# Engineering an antibody Fv against a Bacillales sigma subunit

The target is RNA polymerase subunit sigma from Bacillales, possibly a single domain of it.

Target sequence: MDVIRFTLTPAEEVIYQKFLQDLDEQHLKGLNPVSISKLYVQAQLDKRYNAVYALYTDREGYVQWTKEDDERIPESDRGTIINTLTTYNNIDSGNFIPDGDHNGYIEYEASQNADAKSGFKMVKDEDGIWNVSFMPIQ

Starting Fv, numbered sequentially along each chain: VH: EVQLVQSGAEVKKPGASVKVSCKASGYIFRAYDIHWVRQAPGQGLEWIGGILFMGAELVYRRKFQGRVTMTADTSTSTVYMELSSLRSEDTAVYYCARVSLNHRDYVWGQGTLVTVSS VL: DVQVTQSPSSLSASVGDRVTITCRSSQSTDDPDVEIYLSWYLHKPGKAPQLLIYEISSRASGVPDRFSGSGSGTDFTLTISSLQPEDFATYYCMQSKVVTWTFGQGTKVEIK

In silico complex, binder last:
């Protein structure tokens, strides 16, 4: 199934394809938090779970499970394509709210009716690259 | 056996905060979502929000924006909901609930009564 | 915002009666762009909510045959074919998506 809800910019697409080749986060340098979140969503839609894991932060004290633990997660415990599109609907128009020097979250409204708010937590690694937080807190 | 065990009842004054815990057992904690629901006296069930662990996502009902904080401690398989700036209308029984990804299986905690009174 | 409306808000019935509770959602479960789930709960004072019906018509484990669910699209029904004394409770329909949960306002069933 070739369902693509997000449109990566041409620049984001080039970075994404390079990142998929070697999972080197240096390709991500200079991307803002919203762009990183779009790559994270796209990797989930593509079922590239090693790329999804590589987008999580490695900052000391923030890692919650290992790559080996992540590889053990069965496919049935991963979200469907439709549920992924629903969860991250409108994240590309989200508002990044910083929380200190290396934390922040993207606030957005996945629900069409604006009855609920969603938060996508992010952590900046020590070399200035924004990554996904393991803990979806505030 | 999947179980969610919640912390005990709380009595709070207006303006305070309350933090309710929900300890999970019997399943892979990070593989399922946890939601919070409350019921005020004489009222129906009201959804508050949830933690979508595998989606790195926090979702909350708009009316609680700025007052609700949801956290988790994976080492103890415990989630927390903190509600700040309490008012008398926040008096309710608070429930945590785990849902399977296909929404066929819901497991509920026993509930935590929070009373807000002067 | 999704609205879920139950009818009636309360009723009184005798043991042995057939009871029907309806649920209407402003968003169809047949939406091809989002997975939408419909379930029914029983809630008694001092107890956690108990799942009765999932996926519109499937009974949860241990739920007696007198409980049945039906419907499609935006209109759903919970039926209790022969009301028993232990069926005194408030009943909720709930529409869920991965990102939101929406409860109906509840239907209180009183046994005379």
């Amino acid at each position: 199934m070739d369902v693509i809800r997000f449109t990566l910019t041409p620049a984001e697409e080039v970075i994404y394809q390079k990142f998929l080749q070697d999972l080197d986060e240096q390709h991500l340098k200079g991307l803002n938090p919203v762009s990183i979140s779009k790559l994270y969503v796209q990797a989930q839609l593509d079922k590239r779970y090693n790329a999804v894991y590589a987008l999580y932060t490695d900052r000391e004290g923030y890692v919650q499970w290992t790559k080996e633990d992540d590889e053990r997660i069965p496919e049935s415990d991963r979200g469907t394509i439709i549920n992924t599109l629903t969860t991250y609907n409108n994240i590309d128009s989200g508002n990044f709210i910083p929380d200190g020097d290396h934390n922040g979250y993207i606030e957005y409204e996945a629900s069409q009716n604006a009855d609920a708010k969603s938060g996508f937590k992010m952590v900046k690694d020590e070399d200035g690259i924004w990554n996904v937080s393991f803990m979806p807190i505030q | 056996e999947v179980q969610l065990v919640q912390s005990g009842a709380e009595v709070k004054k207006p303006g305070a905060s309350v933090k309710v815990s929900c300890k999970a057992s019997g399943y892979i904690f990070r593989a399922y979502d946890i939601h919070w629901v409350r019921q005020a006296p004489g009222q129906g069930l009201e959804w508050i929000g949830g933690i979508l662990f595998m989606g790195a996502e926090l979702v909350y009902r708009r009316k609680f924006q700025g007052r609700v904080t949801m956290t988790a401690d994976t080492s103890t398989s415990t989630v927390y909901m903190e509600l700040s700036s309490l008012r008398s209308e926040d008096t309710a029984v608070y429930y945590c609930a785990r849902v399977s990804l296909n929404h066929r299986d819901y497991v509920w905690g026993q509930g935590t009564l929070v009373t807000v009174s002067s | 915002d999704v609205q879920v409306t139950q009818s009636p808000s309360s009723l009184s019935a005798s043991v042995g009666d057939r009871v029907t509770i309806t649920c209407r959602s402003s968003q169809s479960t047949d939406d091809p762009d989002v997975e939408i789930y419909l379930s029914w709960y029983l809630h008694k004072p001092g107890k956690a909510p108990q799942l009765l019906i999932y996926e519109i018509s499937s009974r949860a484990s241990g739920v007696p045959d007198r409980f049945s669910g039906s419907g499609s699209g935006t209109d759903f029904t919970l039926t209790i074919s022969s009301l028993q004394p232990e069926d005194f409770a408030t009943y909720y329909c709930m529409q869920s998506k991965v990102v939101t949960w929406t409860f109906g306002q509840g239907t209180k069933v009183e046994i005379k």

All structures and effects on binding are computed rather than measured, and they may be mistaken.

## The CDR-H2 strand and CDR-L1

The first variant carries VH A56Y, in CDR-H2, and its computed binding goes down sharply. In the parent sequence, the alanine makes only faint contact with the target, yet it is ringed by target residues that include Y40, Y88, F120, V132 and P136. With tyrosine there, the Fv can no longer be placed on the target with confidence. The likely reason is crowding, since a space that accepts a methyl group need not accept an aromatic ring. Alanine stays.

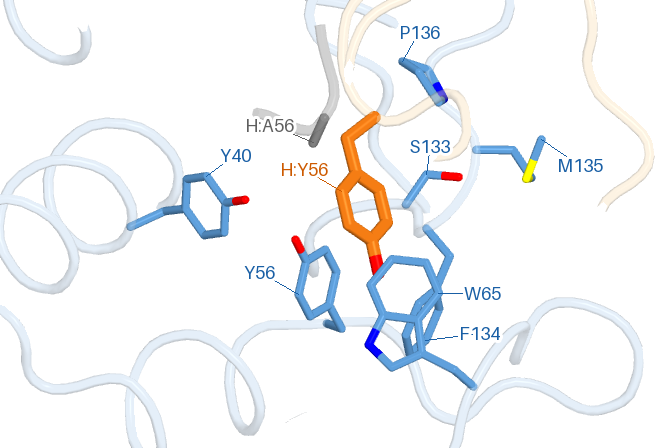
VH A56Y laid onto the parent pose near target Y40, W65, S133 and P136, with the old side chain in gray, the new one in orange and target residues in blue. Each close-up shows one of several predicted models, with close polar atoms joined by dashes; the discussion ignores those that don't recur across predictions.

The next variant combines VH A56Q with VH V59D and is predicted to bind far worse. VH V59, further along CDR-H2, lies lightly against A116, K117 and S118 on a target strand. The variant yields no reliable complex. Glutamine may also be too large for position 56, but this pair cannot show how much each mutation costs. Neither is kept.

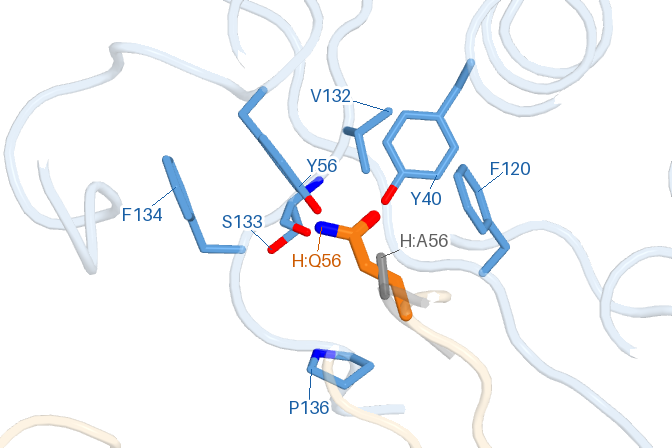
VH A56Q laid onto the parent pose, among target Y40, F120, V132 and P136.

With VH V59D alone, predicted affinity again falls steeply, and the binding mode is uncertain. The aspartate is therefore enough to cause a large loss, which leaves the effect of A56Q unknown. Valine favors an extended backbone, and its neighbors VH L58 and Y60 form backbone hydrogen bonds with target G119 and K117. Aspartate is a poor strand former and is costly to shield from water, so it may disturb this pairing. The parent sequence is unchanged.

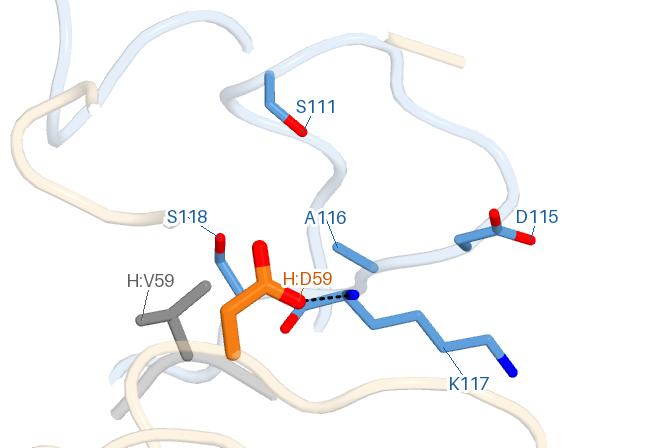
VH V59D beside target D115, A116, K117 and S118.

VH V59K puts the opposite charge at the same site and is predicted to be very harmful. Once more, no dependable arrangement of the complex emerges. Had aspartate suffered only from repulsion by nearby target D115, lysine might have been tolerated. The loss with both charges suggests that the position needs a compact, uncharged side chain, and valine remains.

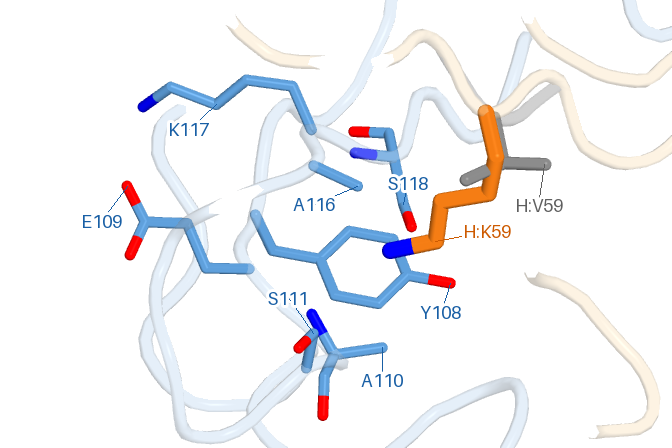
VH V59K laid onto the parent pose, near target Y108, A116, K117 and S118.

In CDR-L1, VL E35S leaves computed binding about the same. The glutamate hydrogen bonds to target T80 and N83 and rests against I82 and N83, whereas the shorter serine keeps only the contacts with N83. Elsewhere, VH R30 gains a hydrogen bond to the backbone of target D69 and VL K97 gains one to target S111, while VH Y60 loses its bond to target E107 and its packing against K117. These shifts may roughly cancel. The mutation is not carried forward.

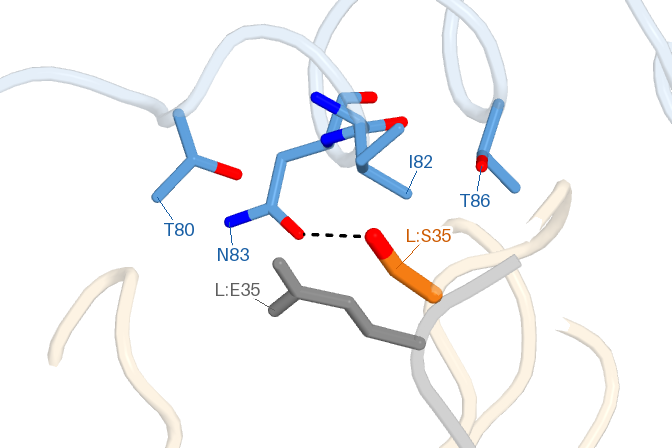
VL E35S with target T80, I82, N83 and T86.

Back in CDR-H2, VH L58S makes the modelled interface deteriorate severely. The leucine pairs its backbone with target G119 and lays its side chain against target P136, I137 and Q138. The serine variant cannot be positioned reliably. Serine could in principle form the same backbone bond, so the result suggests that the strand pairing depends on nonpolar packing beside it. Leucine is retained.

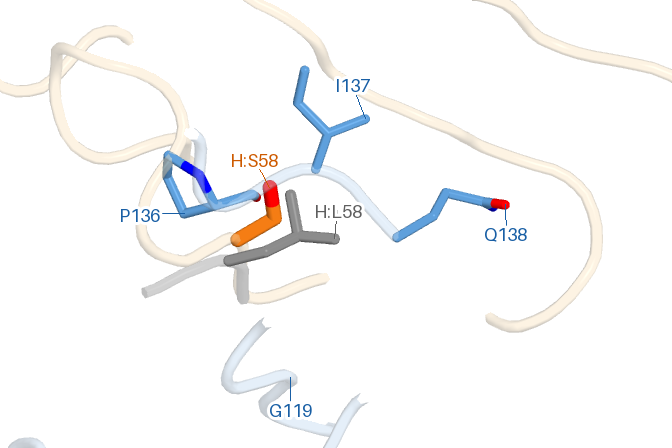
VH L58S laid onto the parent pose, next to target G119, P136, I137 and Q138.

## CDR-H3 and the VL loops

The variant with VH L101Q, in CDR-H3, is predicted to bind better. Both leucine and glutamine lie against D77 in a target helix, and no new hydrogen bond appears, so the contacts alone do not explain the gain. A polar amide is plausibly a better neighbor for a carboxylate than a hydrocarbon is. L101Q becomes part of the parent sequence.

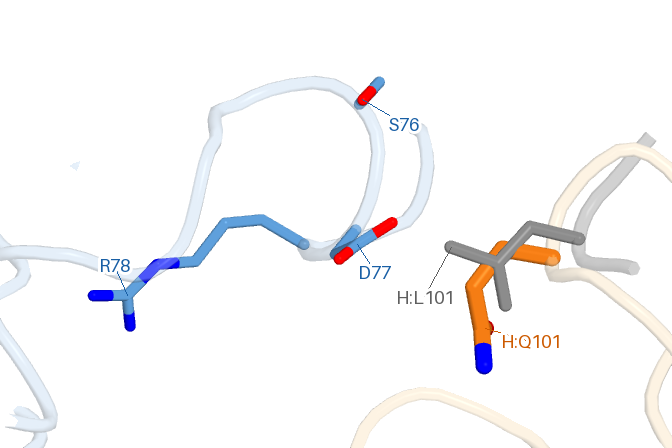
VH L101Q beside target S76, D77 and R78.

On this new parent, VL V99Y in CDR-L3 sends computed binding far down. The valine fits against T86 and T87 on a target helix, while the tyrosine variant has no convincing bound structure. A short, branched side chain already reaches the helix, so there is probably little room for a ring. The mutation is dropped.

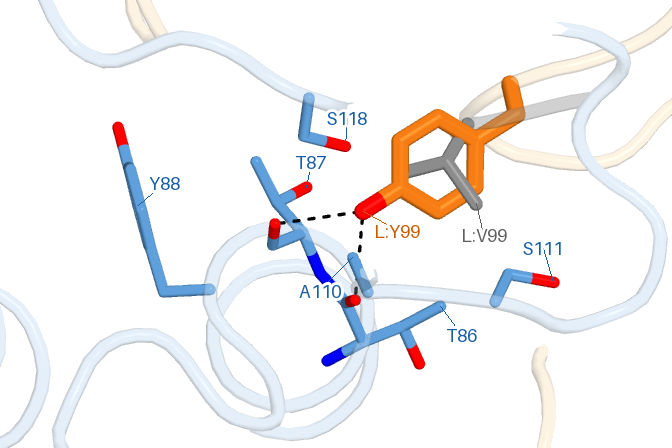
VL V99Y near target T86, T87, Y88 and A110.

VL V34L lengthens a CDR-L1 side chain by one carbon, and predicted affinity falls a long way. In the current parent, the valine only grazes target I82 and T86. Leucine makes fuller contact, with T86 and with D2 and V3 near the target's amino terminus. These contacts do not account for the loss, though the larger residue may strain the loop. Added contact is evidently no guarantee of a better design, and valine stays.

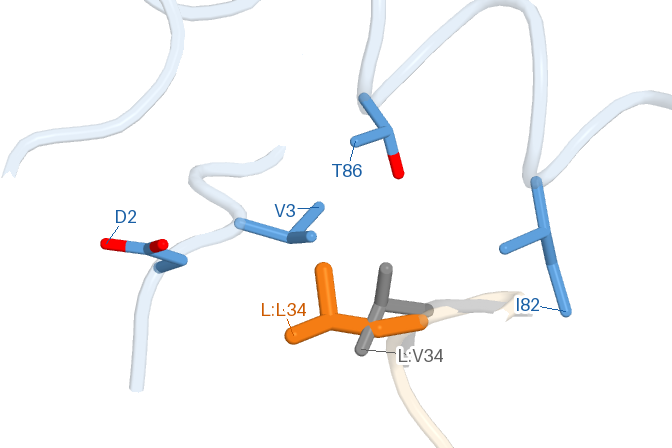
VL V34L among target D2, V3, I82 and T86.

## Around target T87 and the amino terminus

Together, VH E57Q and VL D33M are predicted to be harmless, with no clear gain. VH E57 hydrogen bonds to target Y108 and S118. Glutamine keeps the bond to Y108, exchanges the other for one to the backbone of target G119, and sits against T87 and Y108. VL D33 only brushes the target's first residues and its I82 and T86, whereas methionine meets target I4. Unless the effects offset each other, neither negative charge seems essential. The parent sequence takes up neither mutation.

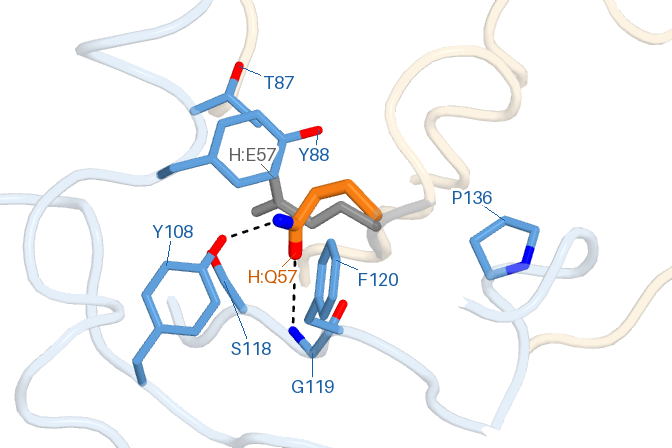
VH E57Q with target T87, Y108, S118 and G119.

Pairing VH G55Q with VH E57R gives a variant that is predicted to bind much worse. Glutamine preserves the backbone hydrogen bond from position 55 to target Y88 and adds packing against T87 and Y88. Arginine bonds to target Y108 and S118, as glutamate does, and also to the backbone of T87. Meanwhile, VL V99 loses its contact with target T87. The local contacts look favorable and offer no clear cause. The long, charged arginine may crowd the region where VH and VL meet this helix, but neither mutation is tested alone. Both are discarded.

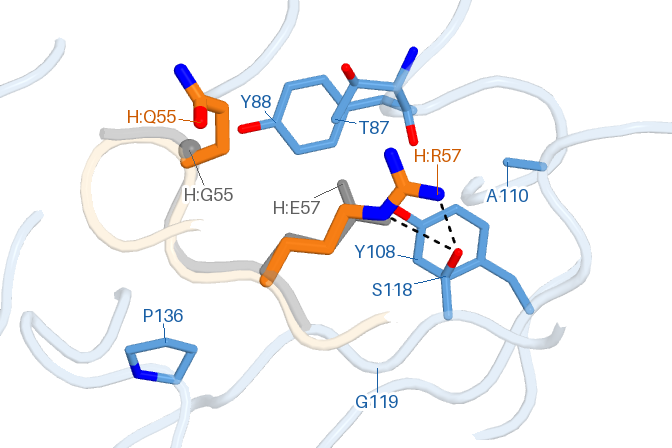
VH G55Q and E57R near target T87, Y88, Y108 and S118.

With VL D31R and VL V98T, the modelled interface deteriorates greatly. VL D31 has only a glancing contact with target M1, and arginine finds no stable partner. In CDR-L3, V98 lies across target N83, T86 and T87, whereas threonine touches only N83, to which it hydrogen bonds. VL V99 also loses target T86, although the backbone of VH M54 gains a bond to target Y40. Weaker packing on the helix could explain the result, but the charge reversal may contribute. The parent sequence stands.

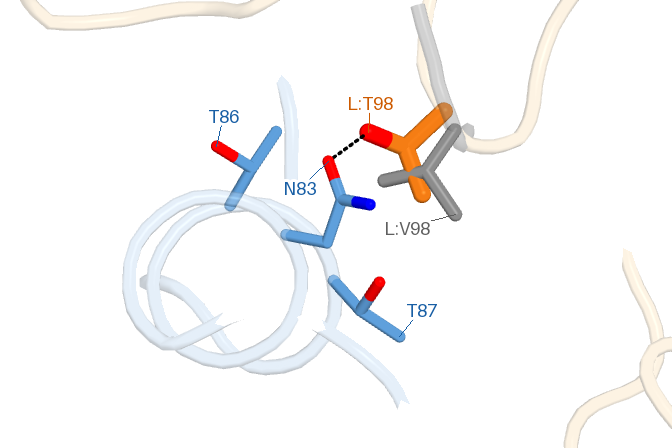
VL V98T facing target N83, T86 and T87.

## CDR-H1 and CDR-H2

VH A31S, in CDR-H1, is predicted to be helpful. Alanine scarcely reaches target D77, while serine rests against it and forms a hydrogen bond. The hydroxyl probably gives the carboxylate a partner at little cost in space. As with VH L101Q, a polar residue replaces a nonpolar one beside the same aspartate. A31S joins L101Q in the parent sequence.

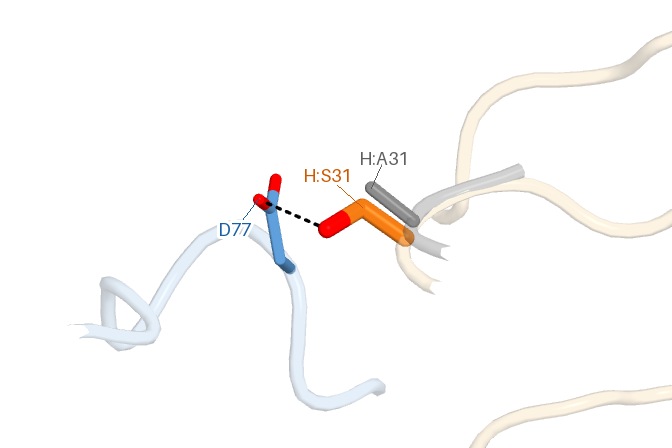
VH A31S beside target D77.

When VH G55Y is combined with VH E57V, predicted affinity rises. Tyrosine keeps the backbone hydrogen bond to target Y88 and spreads over N83, T84, T87 and Y88, a helical surface that glycine has no side chain to cover. Valine gives up the hydrogen bonds to target Y108 and S118 and settles against T87 and Y88, while VH V59 now packs against target S118. Broader packing seems to outweigh the lost polar contacts, though the gain can be assigned only to the pair. Both mutations are kept.

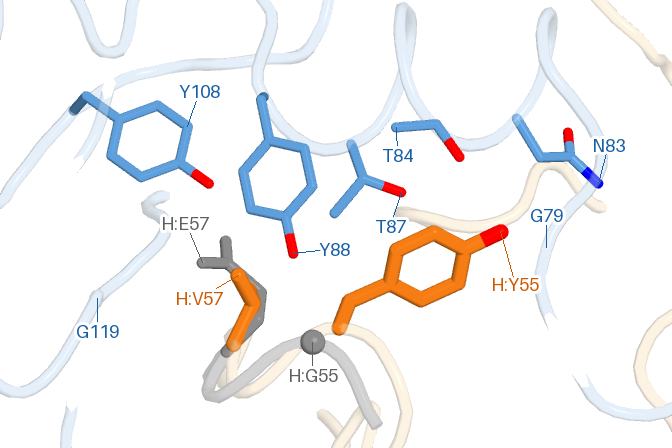
VH G55Y and E57V with target N83, T84, T87, Y88 and Y108.

## The whole interface

The best design of the series carries VH A31S, G55Y, E57V and L101Q, with VL unchanged. It is predicted to bind far better than the starting Fv, and its interface is modelled with confidence.

Final sequence: VH: EVQLVQSGAEVKKPGASVKVSCKASGYIFRSYDIHWVRQAPGQGLEWIGGILFMYAVLVYRRKFQGRVTMTADTSTSTVYMELSSLRSEDTAVYYCARVSQNHRDYVWGQGTLVTVSS VL: DVQVTQSPSSLSASVGDRVTITCRSSQSTDDPDVEIYLSWYLHKPGKAPQLLIYEISSRASGVPDRFSGSGSGTDFTLTISSLQPEDFATYYCMQSKVVTWTFGQGTKVEIK

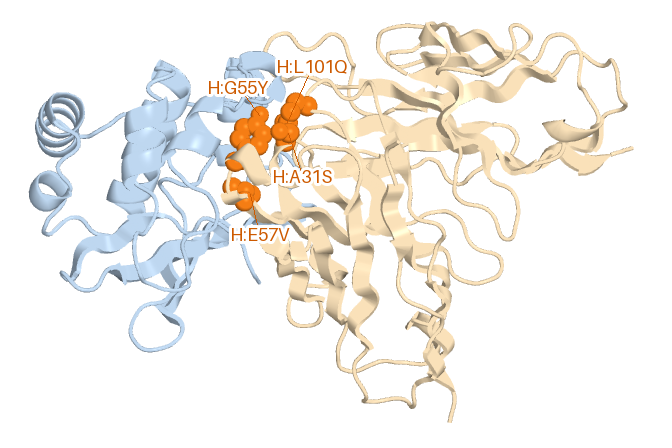
The whole final complex, with the target in pale blue, the Fv in pale orange and the side chains that differ from the start as orange spheres.

The predictions favor a binder that pairs its backbone with the target's, through VH L58, Y60 and R62 against target G119, K117 and D115. Nonpolar side chains accompany this pairing, with VH I51, F53 and L58 covering target M135 to I137, and VH R61 and R62 add salt bridges to target D115 and E109. In this region, the predictions favor a small residue at VH 56, leucine over serine at VH 58, and valine over either charge at VH 59.

On the target helix from N83 to Y88, they favor close packing: an aromatic residue at VH 55 together with a compact nonpolar one at VH 57, and valines at VL 98 and 99. Beside target D77, they favor neutral polar side chains, such as serine at VH 31 and glutamine at VH 101. The changes to avoid are added bulk at VH 56, VL 34 or VL 99, charge at VH 59, loss of the nonpolar side chain at VH 58, and the combinations VH G55Q with E57R and VL D31R with V98T.